# Minibinder edits against a Caenorhabditis angaria DOMON domain-containing protein

The target is a DOMON domain-containing protein from Caenorhabditis angaria.

Target sequence: MLAKLFILLISINSAFSATCSFSRSNIVASWKYTNNAIQISFTNRNIQNNQWTAIAFGQSMQNLSVIIFQVMNNQVTVRTGVTTGYGPPTLDSSLKASPQYVNLSGTTLNAVVNVPMSFNGMQLSSCQTWNFVESGPIQNGAIGHHTSSPFSVNNVCPTQCR

Starting binder: DDEDDEDLMESFRRFLRKNRRAIRRFARENGVDEDLLEKFLLFQYIGKDDGGGGNPQYSVPSPAQLRAMKRLFEELMQ

In silico complex, binder last:
Amino acid sequence: MLAKLFILLISINSAFSATCSFSRSNIVASWKYTNNAIQISFTNRNIQNNQWTAIAFGQSMQNLSVIIFQVMNNQVTVRTGVTTGYGPPTLDSSLKASPQYVNLSGTTLNAVVNVPMSFNGMQLSSCQTWNFVESGPIQNGAIGHHTSSPFSVNNVCPTQCR
Amino acid sequence: DDEDDEDLMESFRRFLRKNRRAIRRFARENGVDEDLLEKFLLFQYIGKDDGGGGNPQYSVPSPAQLRAMKRLFEELMQ
């Protein structure tokens, strides 16, 4: 009897542990596995002209795959790339993800991006650490170092988000 | 602000459940992907979204569809 009750409590806790959204500070994001891709919504409530904001996948600066939103001339440019160290990311010559909606209303950026299950070598079909960068400067058209620590969410398993 | 993170998304999920039939009907009648519609409703729920007026290169829902989605949201919030 005691072992049966203990197993039930463990099972209940495990059933509620899937992470399919994130909300902290100016960042609100949610994601869903659909059509063999990950559809990500991303909101930044306070992004200024000449700043960037980003979503990054991975646990180490030696191996992050990134989606970057650059705001220049009050227009949003979407970039993708990788980091292979603590320097600026190496940007892809063409997008490796598919933006579906991008809008900047005042300082609020809203975006929907479809990301393939293998994104710049990052296997999003597996559980990964997801990182959210609130802002960093754009300096002479280049991505500068972010001004605050990223928010990290460990063990995100997007295929569990239906 | 860590204490409030789940309240926003939990509140939005309740809004979706309350209005699920209307949202599904709208998606079917307007030929809009329901998952994309829910993301747009989230943007309206979080704060102001002007419907993509200034960035047309990244607008898979057509401008007419975006206006209809914004009208749906306004009706659901009455």

All structures and binding effects here are computed, and none has been tested experimentally.

## Asp49Ser/Asp50Gly/Leu66Gln

In a binder loop, Asp49 hydrogen-bonds to target Tyr101, Asn103 and Asn110, and Asp50 to target Asn103 and Ser105. Leu66, in helix 3, rests against target Tyr101. The variant is flagged as probably looser than the incumbent, the starting design.

Gln66 still reaches Tyr101, but Ser49 and Gly50 make no lasting contact. Removing both aspartates may loosen the loop, though the three edits cannot be separated.

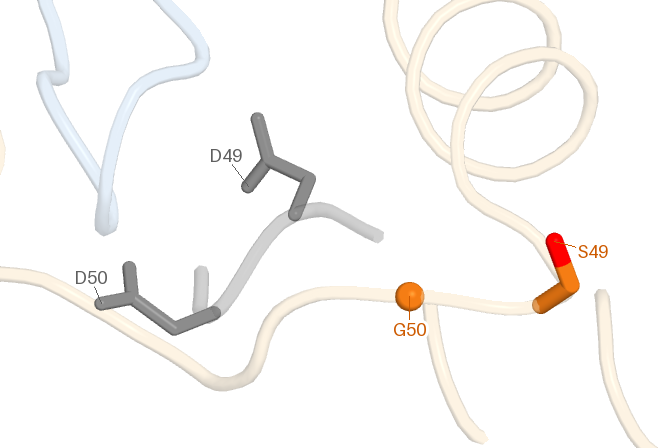
Asp49Ser/Asp50Gly, with the old binder overlaid on the new pose: old side chains are gray, new ones orange, and target residues blue, though none is near enough to appear here. Only one of the repeated predictions is pictured each time, with dashes for its possible hydrogen bonds; the text follows the consensus of the predictions, so the two can differ.

## Gly53Ser/Pro56Asn/Pro61Phe

Binder loop residues Gly53 and Pro61 graze target Asn103 and Gln100, respectively; Pro56, in the binder's strand, has no stable partner. Swap in these edits and the model gives a stronger binder, which becomes the incumbent.

Asn56 lies against target Asn103 and Phe61 against target Tyr101, while Ser53 makes no persistent contact. Aromatic packing and a strand freed of proline could both help, but neither is tested alone.

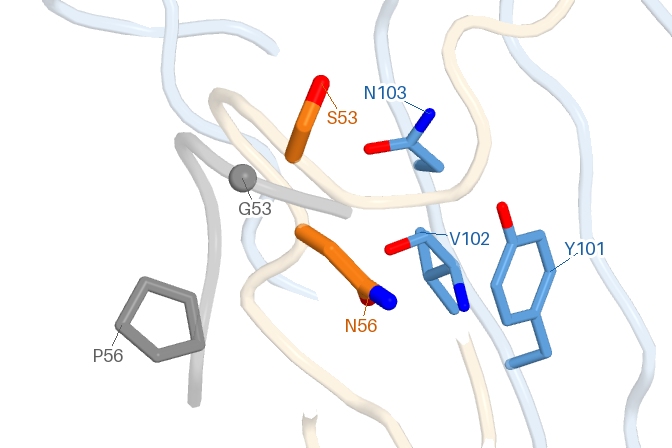
Pro56Asn and Gly53Ser by target Tyr101, Val102 and Asn103, with the old binder overlaid on the new pose.

## Leu36Ser

Binder Leu36, in helix 2, sits against target Gln100 and Val112. As a result of Leu36Ser, much predicted affinity is lost, and the edit is dropped.

Ser36 only brushes target Gln39. A small, polar side chain probably leaves bare the nonpolar surface that leucine covers.

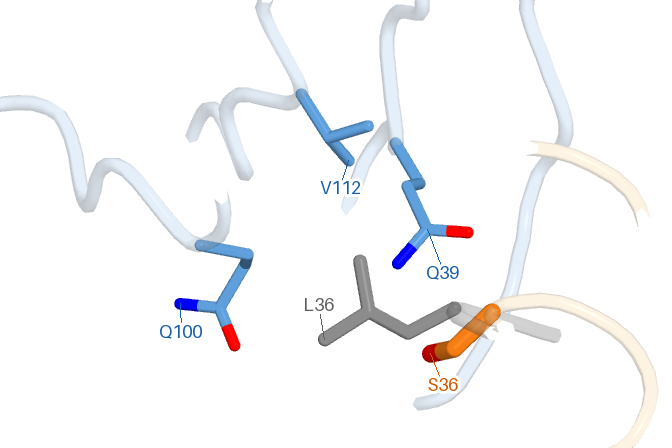
Leu36Ser with target Gln39, Gln100 and Val112.

## Leu36Val/Lys39Gln

Near Leu36 on binder helix 2, Lys39 hydrogen-bonds to target Ser30 and lies across target Ser41 and Val112. Predicted binding after Leu36Val/Lys39Gln is worse than that of the incumbent, which stays.

Val36 keeps target Gln100 but misses Val112. Gln39 retains the lysine's packing and hydrogen-bonds to target Ser41 instead. Valine may be too short, consistent with the serine result, although the second edit clouds this.

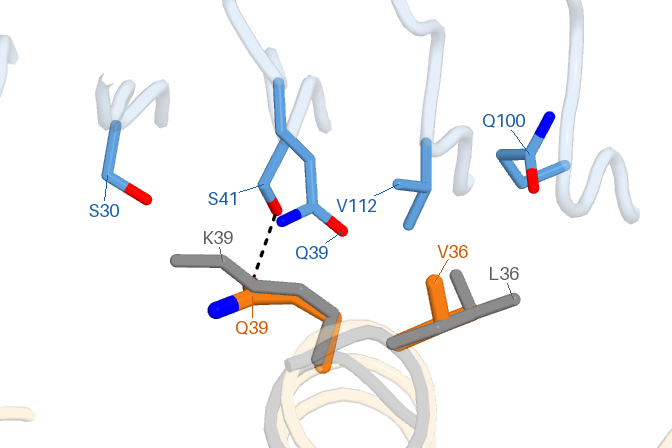
Lys39Gln/Leu36Val with target Ser30, Gln39, Ser41, Gln100 and Val112.

## Phe43Leu/Asn56Tyr/Tyr58Met

Binder Phe43, in helix 2, covers target Tyr101, Asn110, Ala111 and Val112. In the strand, Asn56 meets target Asn103, while Tyr58 touches target Thr77, Val78, Pro99 and Val102. Our model estimates that these edits diminish binding, so they are discarded.

Leu43 falls short of Ala111 and Val112. Tyr56 adds contact with target Tyr101, and Met58 loses Thr77 and Val78 but keeps a backbone hydrogen bond with Val102. Reduced coverage at position 43 is a plausible cause, though not an isolated one.

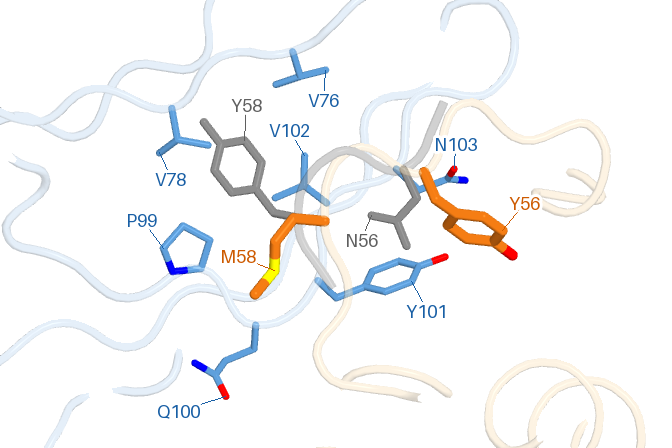
Tyr58Met/Asn56Tyr with target Val76, Val78 and Pro99 through Asn103.

## Asp35Glu

Binder Asp35, in helix 2, forms a salt bridge with target Lys32 and a hydrogen bond to target Thr34. With Asp35Glu in place, the binder is predicted to match the incumbent, which is retained.

Glu35 keeps the salt bridge and loses the Thr34 bond, suggesting that this bond contributes little.

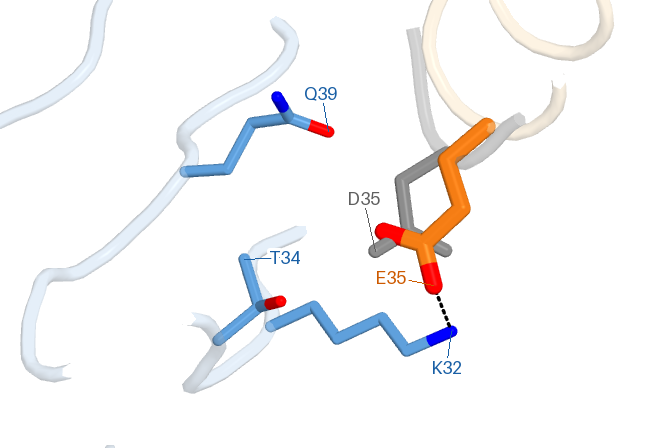
Asp35Glu with target Lys32, Thr34 and Gln39.

## Asp35Ser/Phe40Tyr/Asp49Ser

Binder Asp35 pairs with target Lys32, Phe40 in helix 2 leans on target Tyr101, and Asp49 bonds to target Tyr101, Asn103 and Asn110. This combination is flagged as probably indistinguishable from the incumbent and is not kept.

Ser35 hydrogen-bonds to target Gln39, Tyr40 preserves the aromatic contact, and Ser49 has no regular partner. Both aspartates appear dispensable, unless gains mask losses, so Asp49Ser alone may not explain the first trial.

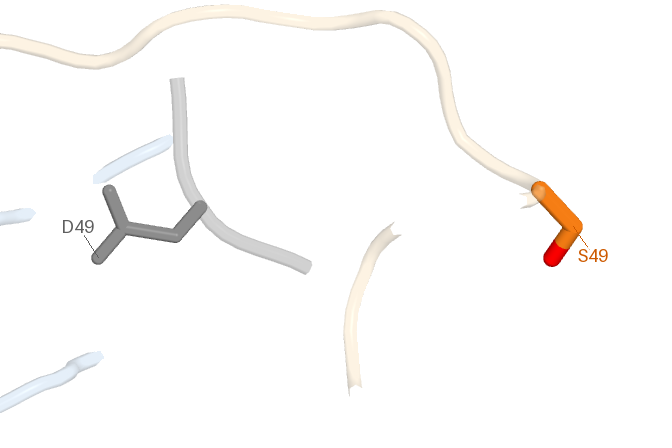
Asp49Ser, with the old binder overlaid on the new pose and no target residue close enough to show.

## Leu36Phe/Tyr58Lys/Leu66Lys

Binder Leu36 contacts target Gln100 and Val112, Tyr58 pairs with target Val102 and reaches Val78, and Leu66 now only skims target Tyr101. Swap in these edits and the binder is expected to end up far weaker, so the incumbent stands.

Phe36 adds target Gln39, Lys58 keeps the Val102 backbone bond, and Lys66 has no consistent contact. Binder Phe40 loses target Tyr101, and Phe43 loses target Ala111. The bulkier ring at 36 might displace helix 2, but the lysines could also contribute.

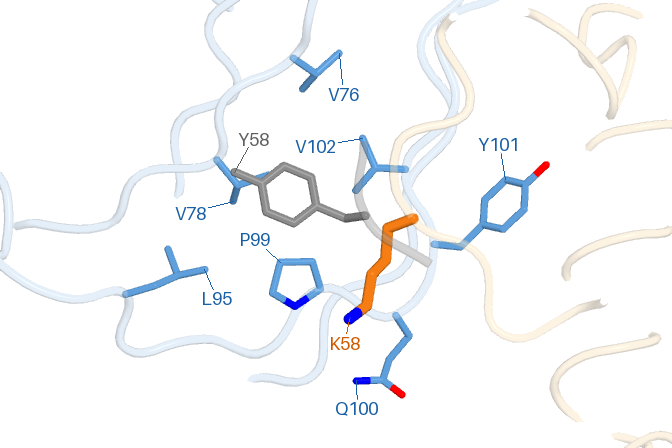
Tyr58Lys with target Val76, Val78, Leu95 and Pro99 through Val102.

## Leu36Ser/Asn56Pro/Gln57Tyr

Binder Leu36 rests on target Gln100 and Val112, Asn56 on target Asn103, and strand residue Gln57 lightly touches target Gln75 and Val76. As a result of these edits, predicted affinity falls sharply, and none is carried forward.

The model finds no reliable binding pose, so new contacts cannot be read. Leu36Ser is already very costly alone and may be explanation enough.

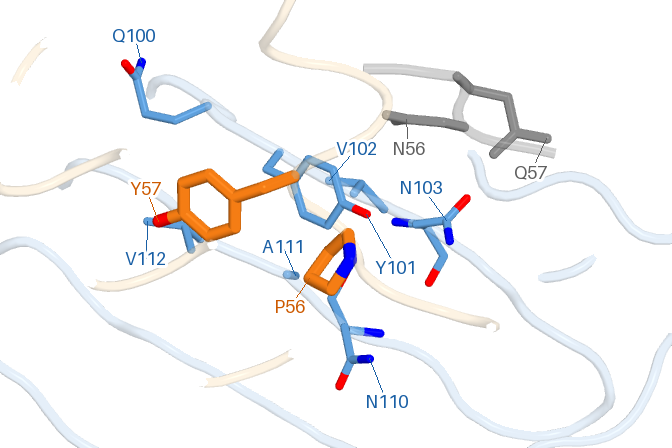
Gln57Tyr/Asn56Pro overlaid on the earlier design's pose, near target Gln100 through Asn103 and Asn110 through Val112.

## Phe43Tyr/Asp50Tyr/Asn55Ile

Binder Phe43 lies over target Tyr101 and Asn110 through Val112, Asp50 bonds to target Asn103 and Ser105, and strand residue Asn55 grazes target Asn74 and Leu104. Modeled binding after these edits is far worse than that of the incumbent, which remains.

Again the placement is too uncertain to interpret. An added hydroxyl at 43 may fit poorly against the target's sheet, or a large ring at 50 may disrupt the loop.

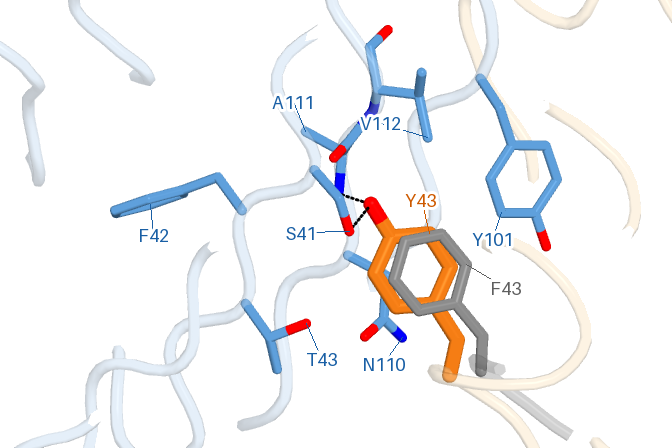
Phe43Tyr with target Ser41 through Thr43, Tyr101 and Asn110 through Val112.

## Gly47Asp/Glu74Arg

Neither binder Gly47, in the loop after helix 2, nor Glu74, in helix 3, has a lasting target contact. Our model estimates that this pair boosts binding, making it the new incumbent.

The new side chains also lack stable target partners, so direct contacts do not explain the gain. Elsewhere, binder Asn55 gains a backbone hydrogen bond with target Leu104, and Met9 meets target Ser21. An indirect effect on the binder's shape is possible.

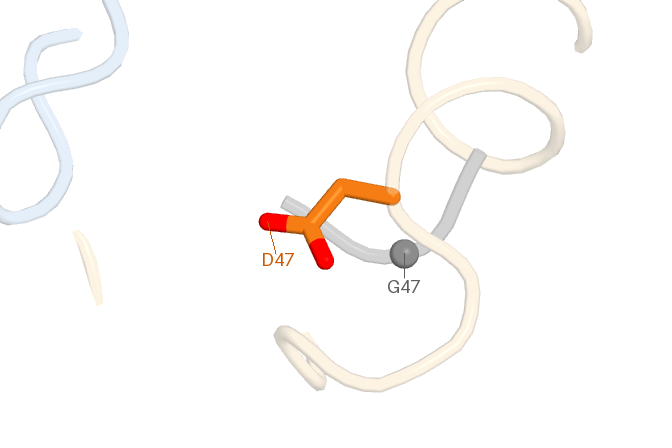
Gly47Asp, with no target residue near enough to be drawn.

## Lys39Ala

Binder Lys39 now hydrogen-bonds to both the side chain and backbone of target Ser30, while lying on target Ser41 and Val112. With Lys39Ala in place, the binder is predicted to outperform the incumbent and replaces it.

Ala39 makes only glancing contact with target Gln39, Ser41 and Val112, and binder Asp35 gains a backbone hydrogen bond to target Gln39. Alanine may let the helix settle better, while avoiding the cost of confining a flexible, charged side chain near target Lys32.

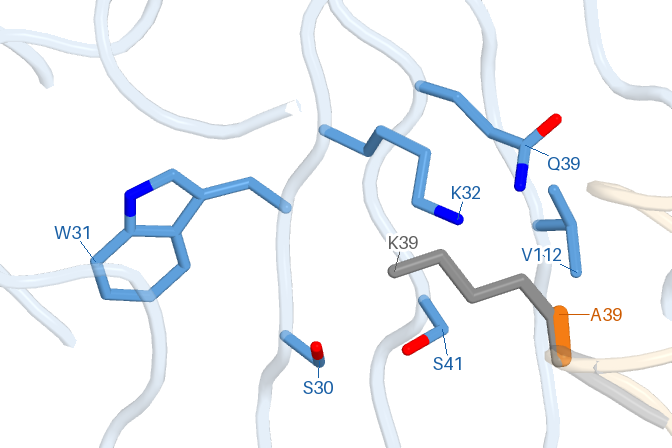
Lys39Ala with target Ser30, Trp31, Lys32, Gln39, Ser41 and Val112.

## Asp35Ser

Binder Asp35 engages target Lys32 and Thr34, plus Gln39 through a backbone hydrogen bond. Asp35Ser is flagged as probably no different from the incumbent and is left out.

Ser35 keeps only the Gln39 bond. The salt bridge seems worth little, perhaps because water competes for it, though a new bond from binder Ser53 to target Ser105 could compensate.

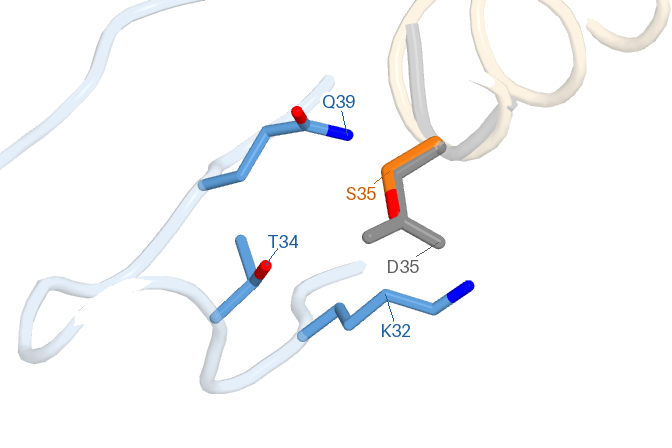
Asp35Ser with target Lys32, Thr34 and Gln39.

## Asn55Ile

Binder Asn55 shares a backbone hydrogen bond with target Leu104. Swap in Asn55Ile and the design is computed to bind just like the incumbent, which is kept.

Ile55 makes the same bond, which probably depends little on the side chain. This points toward the tyrosines in Phe43Tyr/Asp50Tyr/Asn55Ile as the trouble, although the background has since changed.

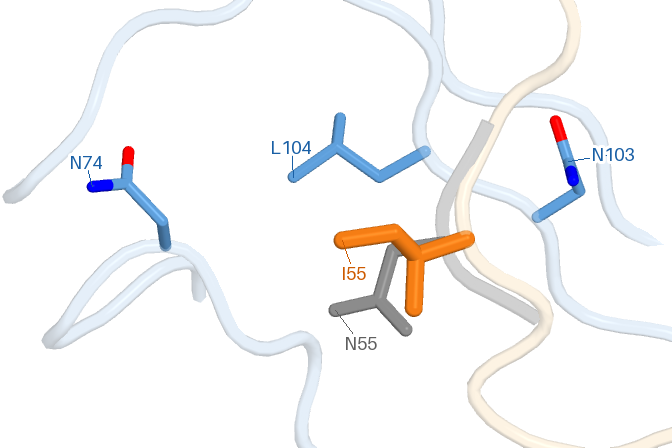
Asn55Ile with target Asn74, Asn103 and Leu104.

## Asp33Thr/Glu38Gln

Binder loop residue Asp33 skims target Gln39, and Glu38 in helix 2 forms a salt bridge with target Lys32. As a result of these edits, predicted affinity is neither gained nor lost, and the incumbent holds.

Thr33 has no stable contact, while Gln38 hydrogen-bonds to Lys32, apparently an adequate substitute. Binder Leu36 also slips off target Val112, so that contact alone may not account for leucine's value.

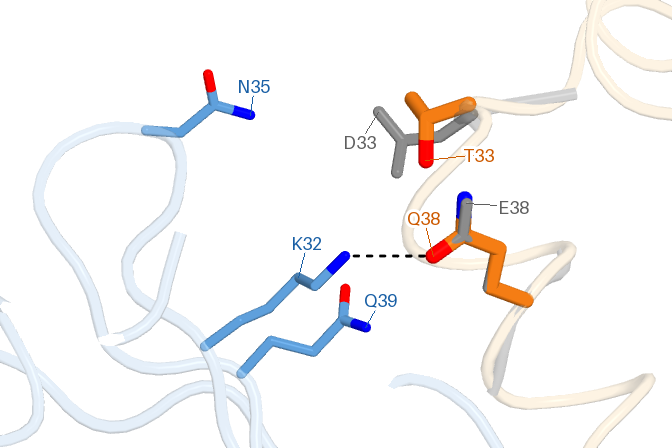
Glu38Gln/Asp33Thr with target Lys32, Asn35 and Gln39.

## Tyr58Lys

Binder Tyr58 now lies against target Pro99, Gln100 and Val102, pairing with the Val102 backbone. Predicted binding after Tyr58Lys is on par with that of the incumbent, and the edit is not adopted.

Lys58 keeps the backbone bond and the Pro99 and Val102 contacts, presumably using its long hydrocarbon stem in place of the ring. Despite the changed background, this shifts suspicion in Leu36Phe/Tyr58Lys/Leu66Lys toward the other two edits.

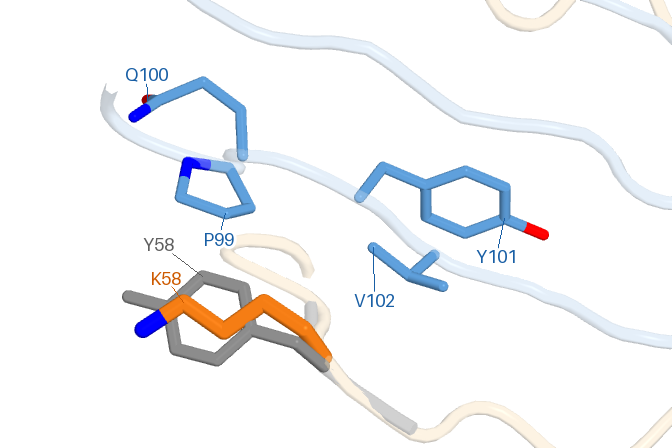
Tyr58Lys with target Pro99, Gln100, Tyr101 and Val102.

## The final design and what the target favors

The best design carries Lys39Ala/Gly47Asp/Gly53Ser/Pro56Asn/Pro61Phe/Glu74Arg. It is predicted to bind far better than the start, with a confidently modeled interface.

Final binder: DDEDDEDLMESFRRFLRKNRRAIRRFARENGVDEDLLEAFLLFQYIDKDDGGSGNNQYSVFSPAQLRAMKRLFRELMQ

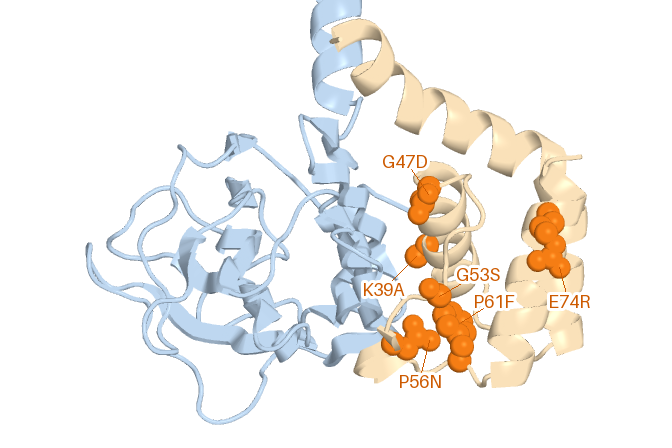
The final complex, with the target pale blue, the binder pale orange and side chains that differ from the start as orange spheres.

The predictions favor nonpolar packing from binder helix 2 onto the target's sheet. Leucine suits position 36, against target Gln100 and Val112, and alanine does better than lysine at 39. Phe43 spans target Ser41, Tyr101 and Asn110 through Val112, while aromatic residues at 40 and 61 also meet Tyr101.

Binder residues 55 to 60 pair with the target backbone at Leu104, Val102 and Gln100. That pairing seems to matter more than the side chains at 55 and 58. Binder positions 35 and 38, facing target Lys32, each accept a neutral polar residue.

The clearest thing to avoid is serine at 36. Valine or phenylalanine there, leucine or tyrosine at 43, and replacing Asp50 also accompany weaker predicted binding, but only in combined edits, so those cautions are less certain.